# Minibinder edits against a Lentilactobacillus alcohol dehydrogenase

The target is a bifunctional, zinc-containing alcohol dehydrogenase from Lentilactobacillus, and the sequence used may represent one domain of it.

Target sequence: MTTNEGKMNAIVINQYGDENVLTPQQVDIPTINANQLLVKVQSIGVNPIDWKTRKGLRQKRYPFDFPIILGQEMAGTVVKTGEATTGFKVDDEVIGYGTPSNRGTYAEYYAIDADQALTNHQAFRLKKQRAWGWPELPRGKPSLMPAN

The site includes a target strand running from Gln42 to Val46 and a neighboring surface bearing Ile11, Pro24 and Tyr106. The 74-residue starting binder pairs its first strand with the target strand and lays its first helix over that surface.

Starting binder: DDDDDDDDDDDDDKEWFKTVAEIIKLAQKFGISLFIYLPPRSGGRYTLEDPNGNVLEVDSEEELREALEEIKNQ

Modelled complex:
Amino acid sequence: MTTNEGKMNAIVINQYGDENVLTPQQVDIPTINANQLLVKVQSIGVNPIDWKTRKGLRQKRYPFDFPIILGQEMAGTVVKTGEATTGFKVDDEVIGYGTPSNRGTYAEYYAIDADQALTNHQAFRLKKQRAWGWPELPRGKPSLMPAN
Amino acid sequence: DDDDDDDDDDDDDKEWFKTVAEIIKLAQKFGISLFIYLPPRSGGRYTLEDPNGNVLEVDSEEELREALEEIKNQ
């Protein structure tokens, strides 16, 4: 019983090519190891590595098997934690940036190493610092400063 | 229960994810990095955010195409 309990919708490529190779397809929900989180994806990052991979420009370094689910960046809600993870629980909202794989973030669920994810408390603190730390002030070390 | 089109049970979920696919296709076609915030399944606008924190809300593929073309040219 290494498979998850079902299938998920994903956006895959079954061959390299232009954007028209992207196609919806059902695939297995990924399993996780002891150091991973399973995340229900609610937000998807689209980044240049994604379309470089789609075009086949990185296949020498990353000879992934098809189907390939693209994407390395997402946010979502933790639905399962691996036994060795700490600092996460089911229902945590997280943002993550994973390593290259053929089981990326363009899908309903994503498996990510816990050390590549941040809870929303951590992400909110970082965003708050950046948003309130000031495009209009002289450059200095960012500080946490509530705007209202 | 003798009909065999098993995928129609979740047609709203598939339709919802087809829209995500079209957004991704256009972003990749134009070479635009985006974070796509999905609305709840009860409905709503898709929210797009670029790396500079600029935010755009779209209701349709046509609005999205126009917005992405504008971002690409500026």

All structures and outcomes here are computational predictions, not laboratory measurements. Each trial edits the best binder so far, called the parent, and is compared with it.

## Trial 1: K25A/L34A/F35I/Y37F

Binder helix residue Lys25 rests against target Glu19 and Leu22. On the binder strand, Leu34 pairs with target Val46, Phe35 covers target Ser43 through Gly45 and Glu73, and Tyr37 meets target Ser43.

The variant ranks far lower. Ala25 loses target Leu22, and Ile35 trades its partners for target Trp132. Losing the broad ring at 35 may matter, though no edit is isolated.

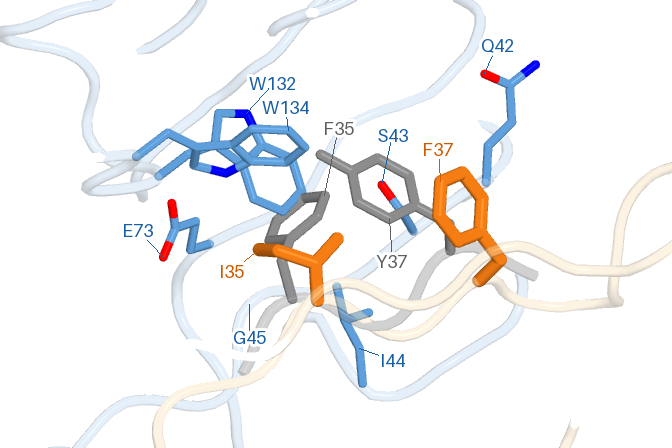
F35I/Y37F near target Ser43, Gly45 and Trp132, with old side chains gray, new ones orange and target residues blue. In every panel, a dashed line is a polar contact in that particular model; the text goes by what most predictions agree on, which may be fewer bonds.

## Trial 2: F17Y/A21V/L34R/P51A

In the binder helix, Phe17 spans target Asn9 through Ile11, Ala107 and Glu108, while Ala21 sits against target Ile11 and Pro24. Binder Leu34 pairs with target Val46, and loop residue Pro51 has no regular partner.

This combination ranks far worse. It cannot be placed reliably on the target, so contacts offer no explanation.

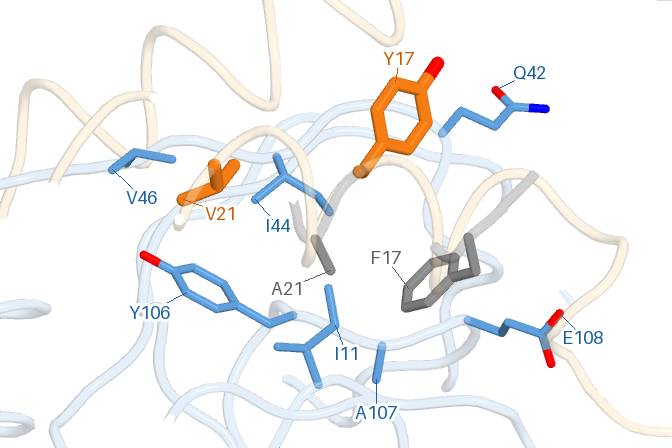
F17Y/A21V overlaid on the parent's pose near target Ile11, Tyr106 and Ala107.

## Trial 3: K18E/R41Q

Binder helix residue Lys18 makes no lasting contact, and loop residue Arg41 lies near the like-charged target Lys40.

The pair ranks higher and becomes the parent. Glu18 meets target Pro24, Gln41 has no partner, and a repositioning brings binder Ile32 and Ser33 to target Trp132. Relief of charge repulsion is a plausible contributor.

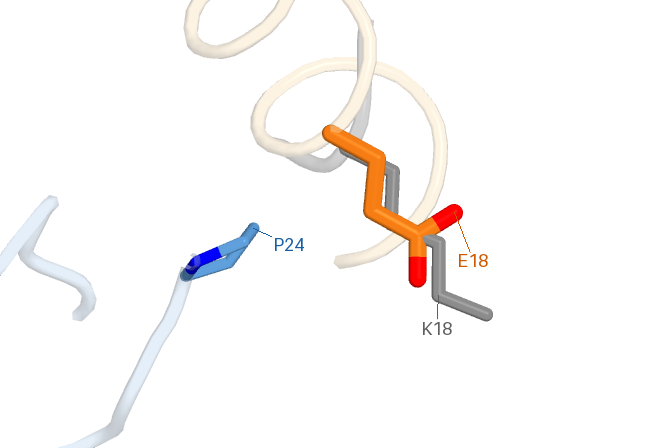
K18E beside target Pro24, with the old binder overlaid on the new pose.

## Trial 4: V20I/A27Q

Within the binder helix, Val20 contacts target Ile11, and Ala27 grazes target Val46 and Trp51.

A far lower rank follows. Ile20 keeps its partner and Gln27 hydrogen-bonds to the target Val46 backbone, but binder Ser33, Leu34 and Asp50 lose contacts. The longer glutamine may crowd the strand pairing.

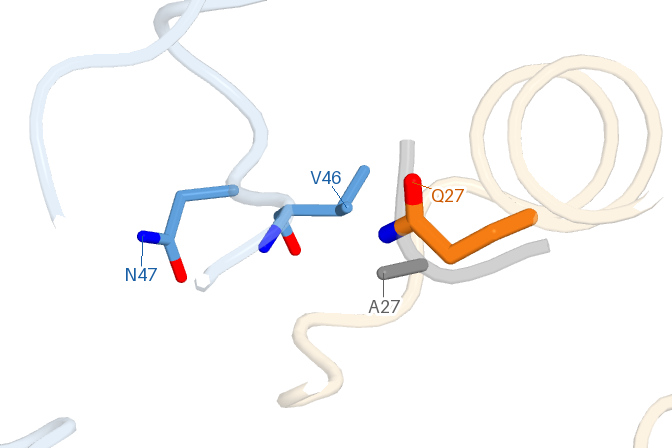
A27Q beside target Val46 and Asn47.

## Trial 5: I32Q/D50Y

Binder loop residue Ile32 leans on target Trp132. Asp50, in the binder's second strand, lies along target Trp132 through Trp134 and hydrogen-bonds to the Trp134 backbone.

The design ranks worse. Gln32 only brushes target Val46, and Tyr50 finds no partner. Release of this tryptophan-bearing segment probably outweighs the contacts gained by binder Phe35.

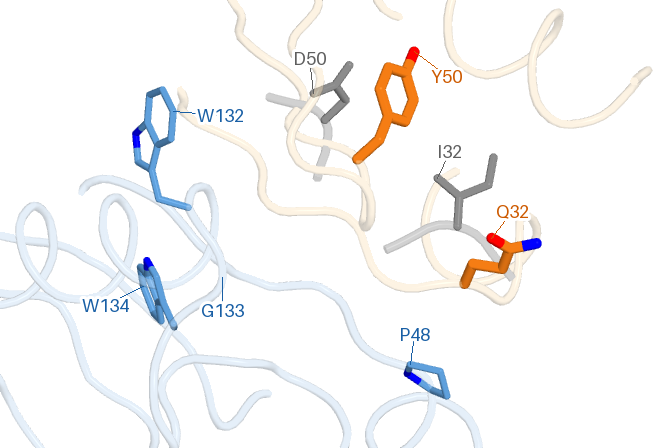
I32Q/D50Y near target Pro48, Trp132 and Trp134.

## Trial 6: K25E/V58L

Binder Lys25 contacts target Glu19 and Leu22, whereas Val58, in the third strand, is unengaged.

Together the edits rank lower. Glu25 loses target Leu22 and places a negative charge beside target Glu19, a likely source of repulsion. Leu58 remains unengaged.

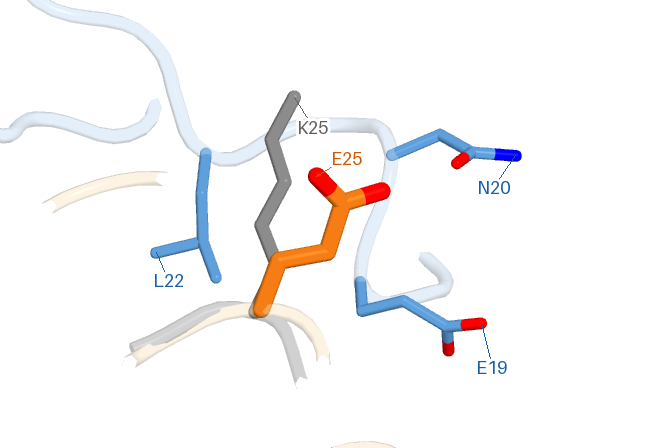
K25E near target Glu19, Asn20 and Leu22.

## Trial 7: F35T/D50L

Binder Phe35 lies over target Gly45 and Glu73, and binder Asp50 holds the target Trp134 backbone.

The result ranks worse. The binder docks differently, with Thr35 pairing to target Gln42 and Ile44 and Leu50 disengaged. This suggests that the strands slip out of register when the ring and the aspartate are both removed.

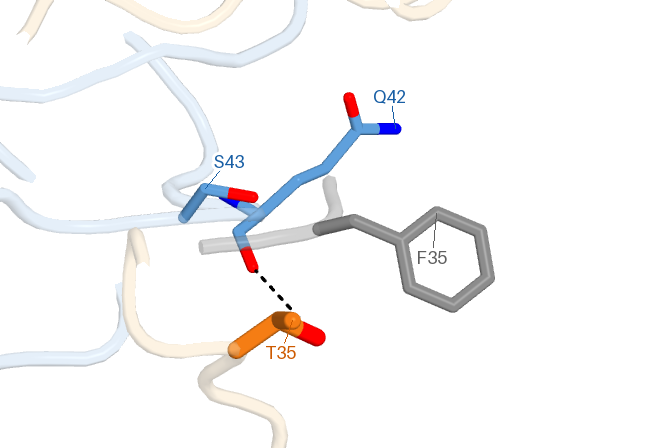
F35T near target Gln42 and Ser43, with the old binder overlaid on the new pose.

## Trial 8: F35K/D50G

The same binder residues change: Phe35, over target Gly45 and Glu73, and Asp50, along target Trp132 through Trp134.

This version ranks far lower. Lys35 also pairs with target Gln42 and Ile44, and Gly50 has no partner. Glycine's flexibility could additionally weaken the binder's sheet.

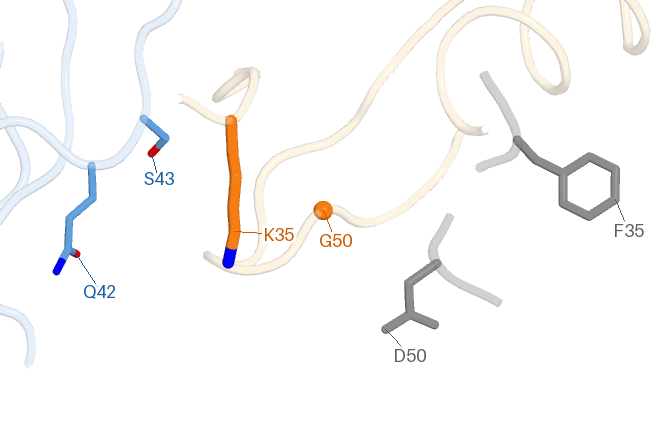
F35K/D50G near target Gln42 and Ser43, with the old binder overlaid on the new pose.

## Trial 9: Q28D/A67E

Binder helix residue Gln28 rests on target Trp51 and hydrogen-bonds to target Arg54 and Tyr106. Ala67, in the second helix, skims target Pro135.

The edits rank far worse. Asp28 forms a salt bridge with target Arg54 but loses target Tyr106, and Glu67 has no partner. Aspartate may be too short to replace glutamine's bridging amide.

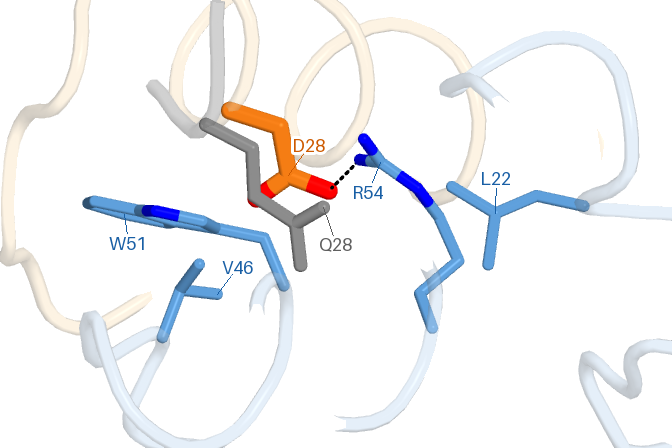
Q28D near target Trp51 and Arg54, with the old binder overlaid on the new pose.

## Trial 10: L48I/L56P

Leu48 and Leu56, on the binder's second and third strands, both contact target Trp134.

The rank is far lower. Both contacts vanish and the binder settles in another orientation. Proline lacks a backbone amide hydrogen and may disrupt the sheet.

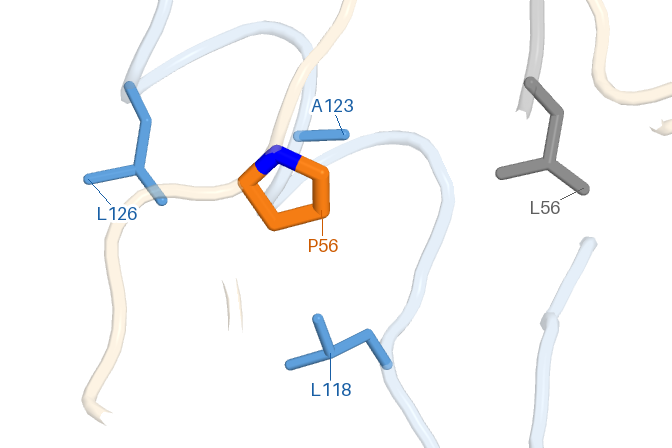
L56P near target Leu118, Ala123 and Leu126, with the old binder overlaid on the new pose.

## Trial 11: F17S/K29H

In the binder helix, Phe17 covers target Asn9 through Ile11, and Lys29 meets target Glu19.

The variant ranks about level with the parent, which is retained. Ser17 moves to target Pro24, and His29 hydrogen-bonds to target Glu19. Binder Trp16 takes over the vacated patch, so one aromatic ring apparently substitutes for another.

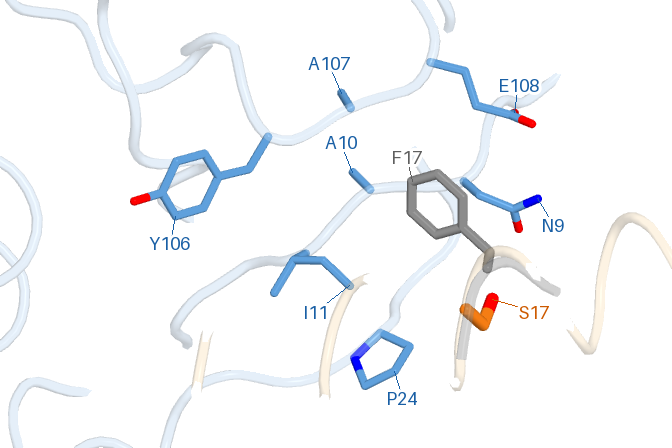
F17S near target Asn9, Ile11 and Pro24.

## Trial 12: Q28D/I32G/I36E/P51W

Binder Gln28 bridges target Arg54 and Tyr106, and binder strand residue Ile36 pairs with target Ile44 while touching Val46. Binder Ile32 and Pro51 both meet target Trp132, with Pro51 also reaching target Arg130.

This set ranks far worse, and no dependable docking emerges. A charge at the nonpolar position 36 could be costly, but the edits cannot be separated.

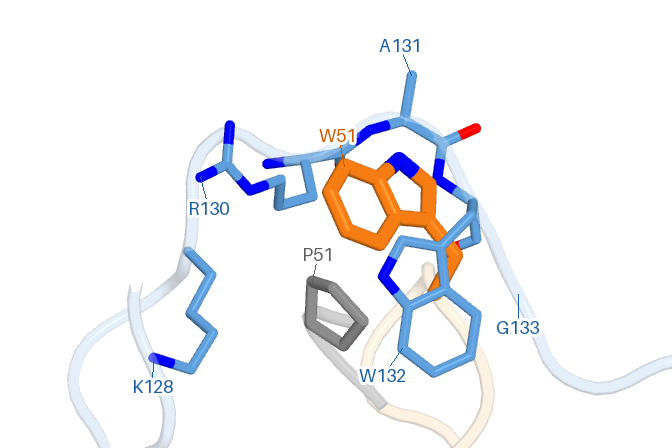
P51W overlaid on the parent's pose near target Arg130 and Trp132.

## Trial 13: Y37F/E57V

Binder Tyr37 lies against target Ser43, and third-strand Glu57 has no consistent partner.

The design ranks far lower. Phe37 keeps the contact and Val57 gains none, while binder Ile32 and Ser33 leave target Trp132. The contacts at the edited positions do not explain the drop.

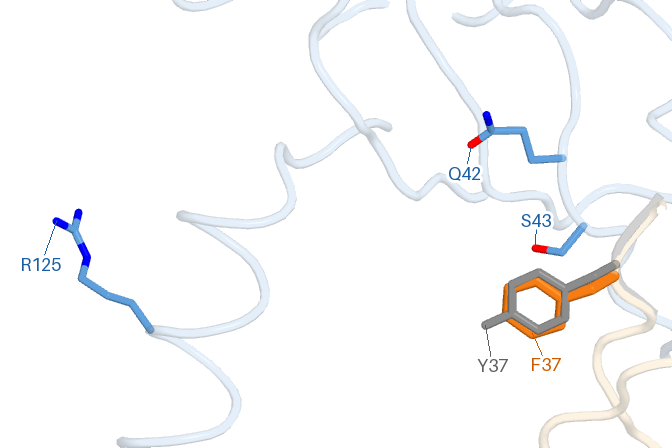
Y37F near target Gln42, Ser43 and Arg125.

## Trial 14: D13N/K14R/W16M/G31K

Early in the binder helix, Asp13 grazes target Asn9, Lys14 is free, and Trp16 brushes target Glu108. Binder loop residue Gly31 just reaches target Trp51.

The combination ranks better and is carried forward. Asn13 hydrogen-bonds to target Glu108, Lys31 lies against target Trp51, Arg14 skims target Asn9 and Gln26, and Met16 is unengaged. A neutral amide plausibly suits the glutamate better than aspartate does. The gain comes despite lost contacts with target Trp132.

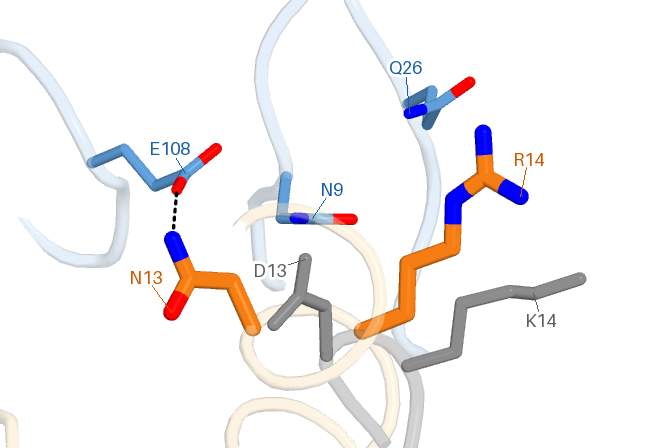
D13N/K14R near target Asn9, Gln26 and Glu108.

## Trial 15: F17Y/K25I

Binder Phe17 spans target Asn9 through Ile11, Ala107 and Glu108, and binder Lys25 contacts target Glu19 and Leu22.

The rank is essentially unchanged, and the parent stays. Tyr17 keeps part of its patch, while Ile25 keeps both partners. Nonpolar reach to target Leu22 may therefore matter more than positive charge.

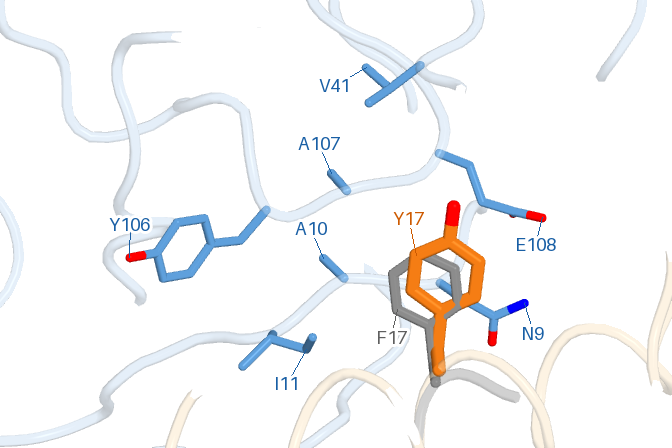
F17Y near target Asn9, Ala107 and Glu108.

## Trial 16: V20L/V55T

Binder helix residue Val20 touches target Ile11, and third-strand Val55 has no regular contact.

The pair ranks higher and becomes the parent. Leu20 reaches both target Ile11 and Ile44, binder Ile24 also gains target Ile44, and Thr55 stays unengaged. Leucine likely fills this nonpolar space better than valine or the isoleucine of trial 4, which both miss Ile44.

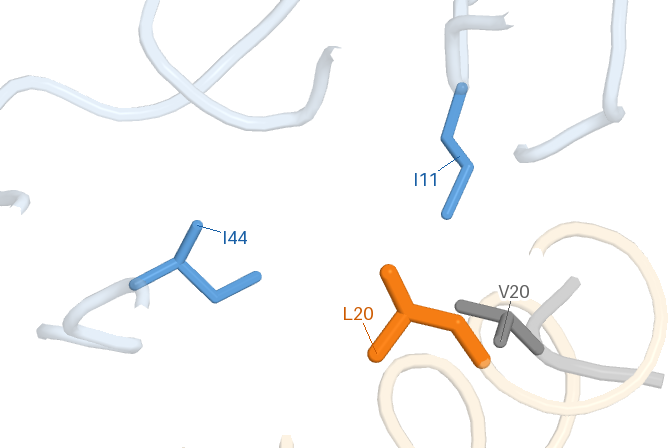
V20L beside target Ile11 and Ile44.

## Trial 17: F30I/N54Q

Phe30, ending the binder's first helix, brushes target Pro146, and third-strand Asn54 rests on target Pro142.

The variant ranks far worse. Ile30 meets target Asn9, Gln54 disengages, and binder Leu20 loses target Ile44. The smaller, branched residue at 30 may alter how the helix is seated.

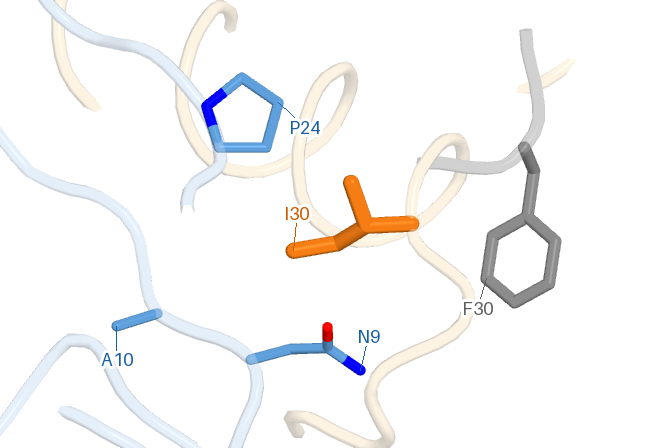
F30I near target Asn9, Ala10 and Pro24, with the old binder overlaid on the new pose.

## Trial 18: D11E/L64R

Binder loop residue Asp11 hydrogen-bonds to target Asn9 and Gln26. Leu64, in the second helix, has no steady partner on the target.

These edits rank far lower, leaving the binder's placement uncertain. Arginine may disturb the binder's core, or glutamate may overshoot the hydrogen bonds, but no contacts are available to decide.

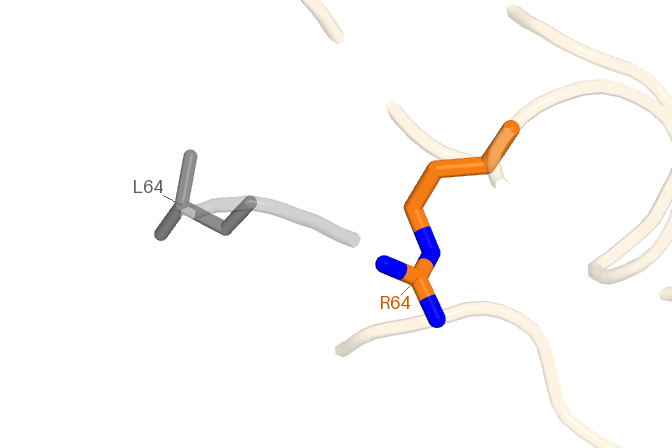
L64R overlaid on the parent's pose, with no target residue close enough to draw.

## Trial 19: D10A/F17Y

Binder loop residue Asp10 is unengaged, and binder Phe17 covers target Asn9 through Ile11, Ala107 and Glu108.

The design ranks about the same, so the parent is kept. Ala10 remains free, and Tyr17 retains every partner except target Ala10. The patch again appears to tolerate a hydroxyl.

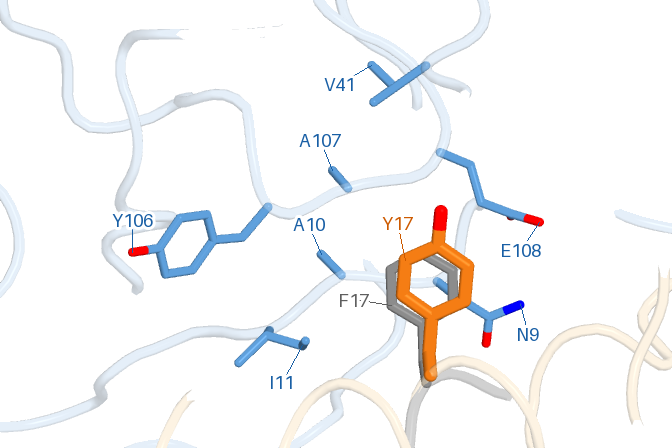
F17Y near target Asn9, Ile11 and Glu108.

## The final design and what the target favors

The overall best comes from trial 16 and carries D13N/K14R/W16M/K18E/V20L/G31K/R41Q/V55T. It ranks far higher than the starting binder, with a confidently predicted interface.

Final binder: DDDDDDDDDDDDNREMFETLAEIIKLAQKFKISLFIYLPPQSGGRYTLEDPNGNTLEVDSEEELREALEEIKNQ

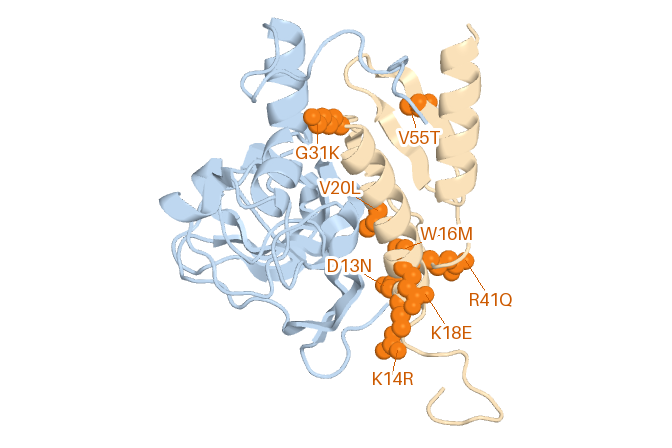
The final complex, with the target pale blue, the binder pale orange and side chains that differ from the start as orange spheres.

The predictions favor a binder strand, Leu34 through Leu38, paired with target Gln42, Ile44 and Val46. The best design keeps a broad ring at binder position 35, over target Gly45, alongside nonpolar Ile36 and Tyr37.

On the binder helix, they favor an aromatic ring at or beside 17, leucine at 20 and Ile24 against the nonpolar surface around target Ile11 and Ile44. Position 25 suits a side chain with enough nonpolar reach for target Leu22. At the rim, binder Asp11 bonds to target Asn9 and Gln26, Asn13 to target Glu108, and Gln28 to target Arg54 and Tyr106, while Lys31 covers target Trp51.

Because every trial combines edits, individual assignments remain inferences. The predictions argue against like charges near target Lys40 or Glu19, nonaromatic residues at binder position 35, aspartate at 28, and proline or glycine within the binder's sheet. They also suggest that a new hydrogen bond or salt bridge is of little use if it displaces existing contacts.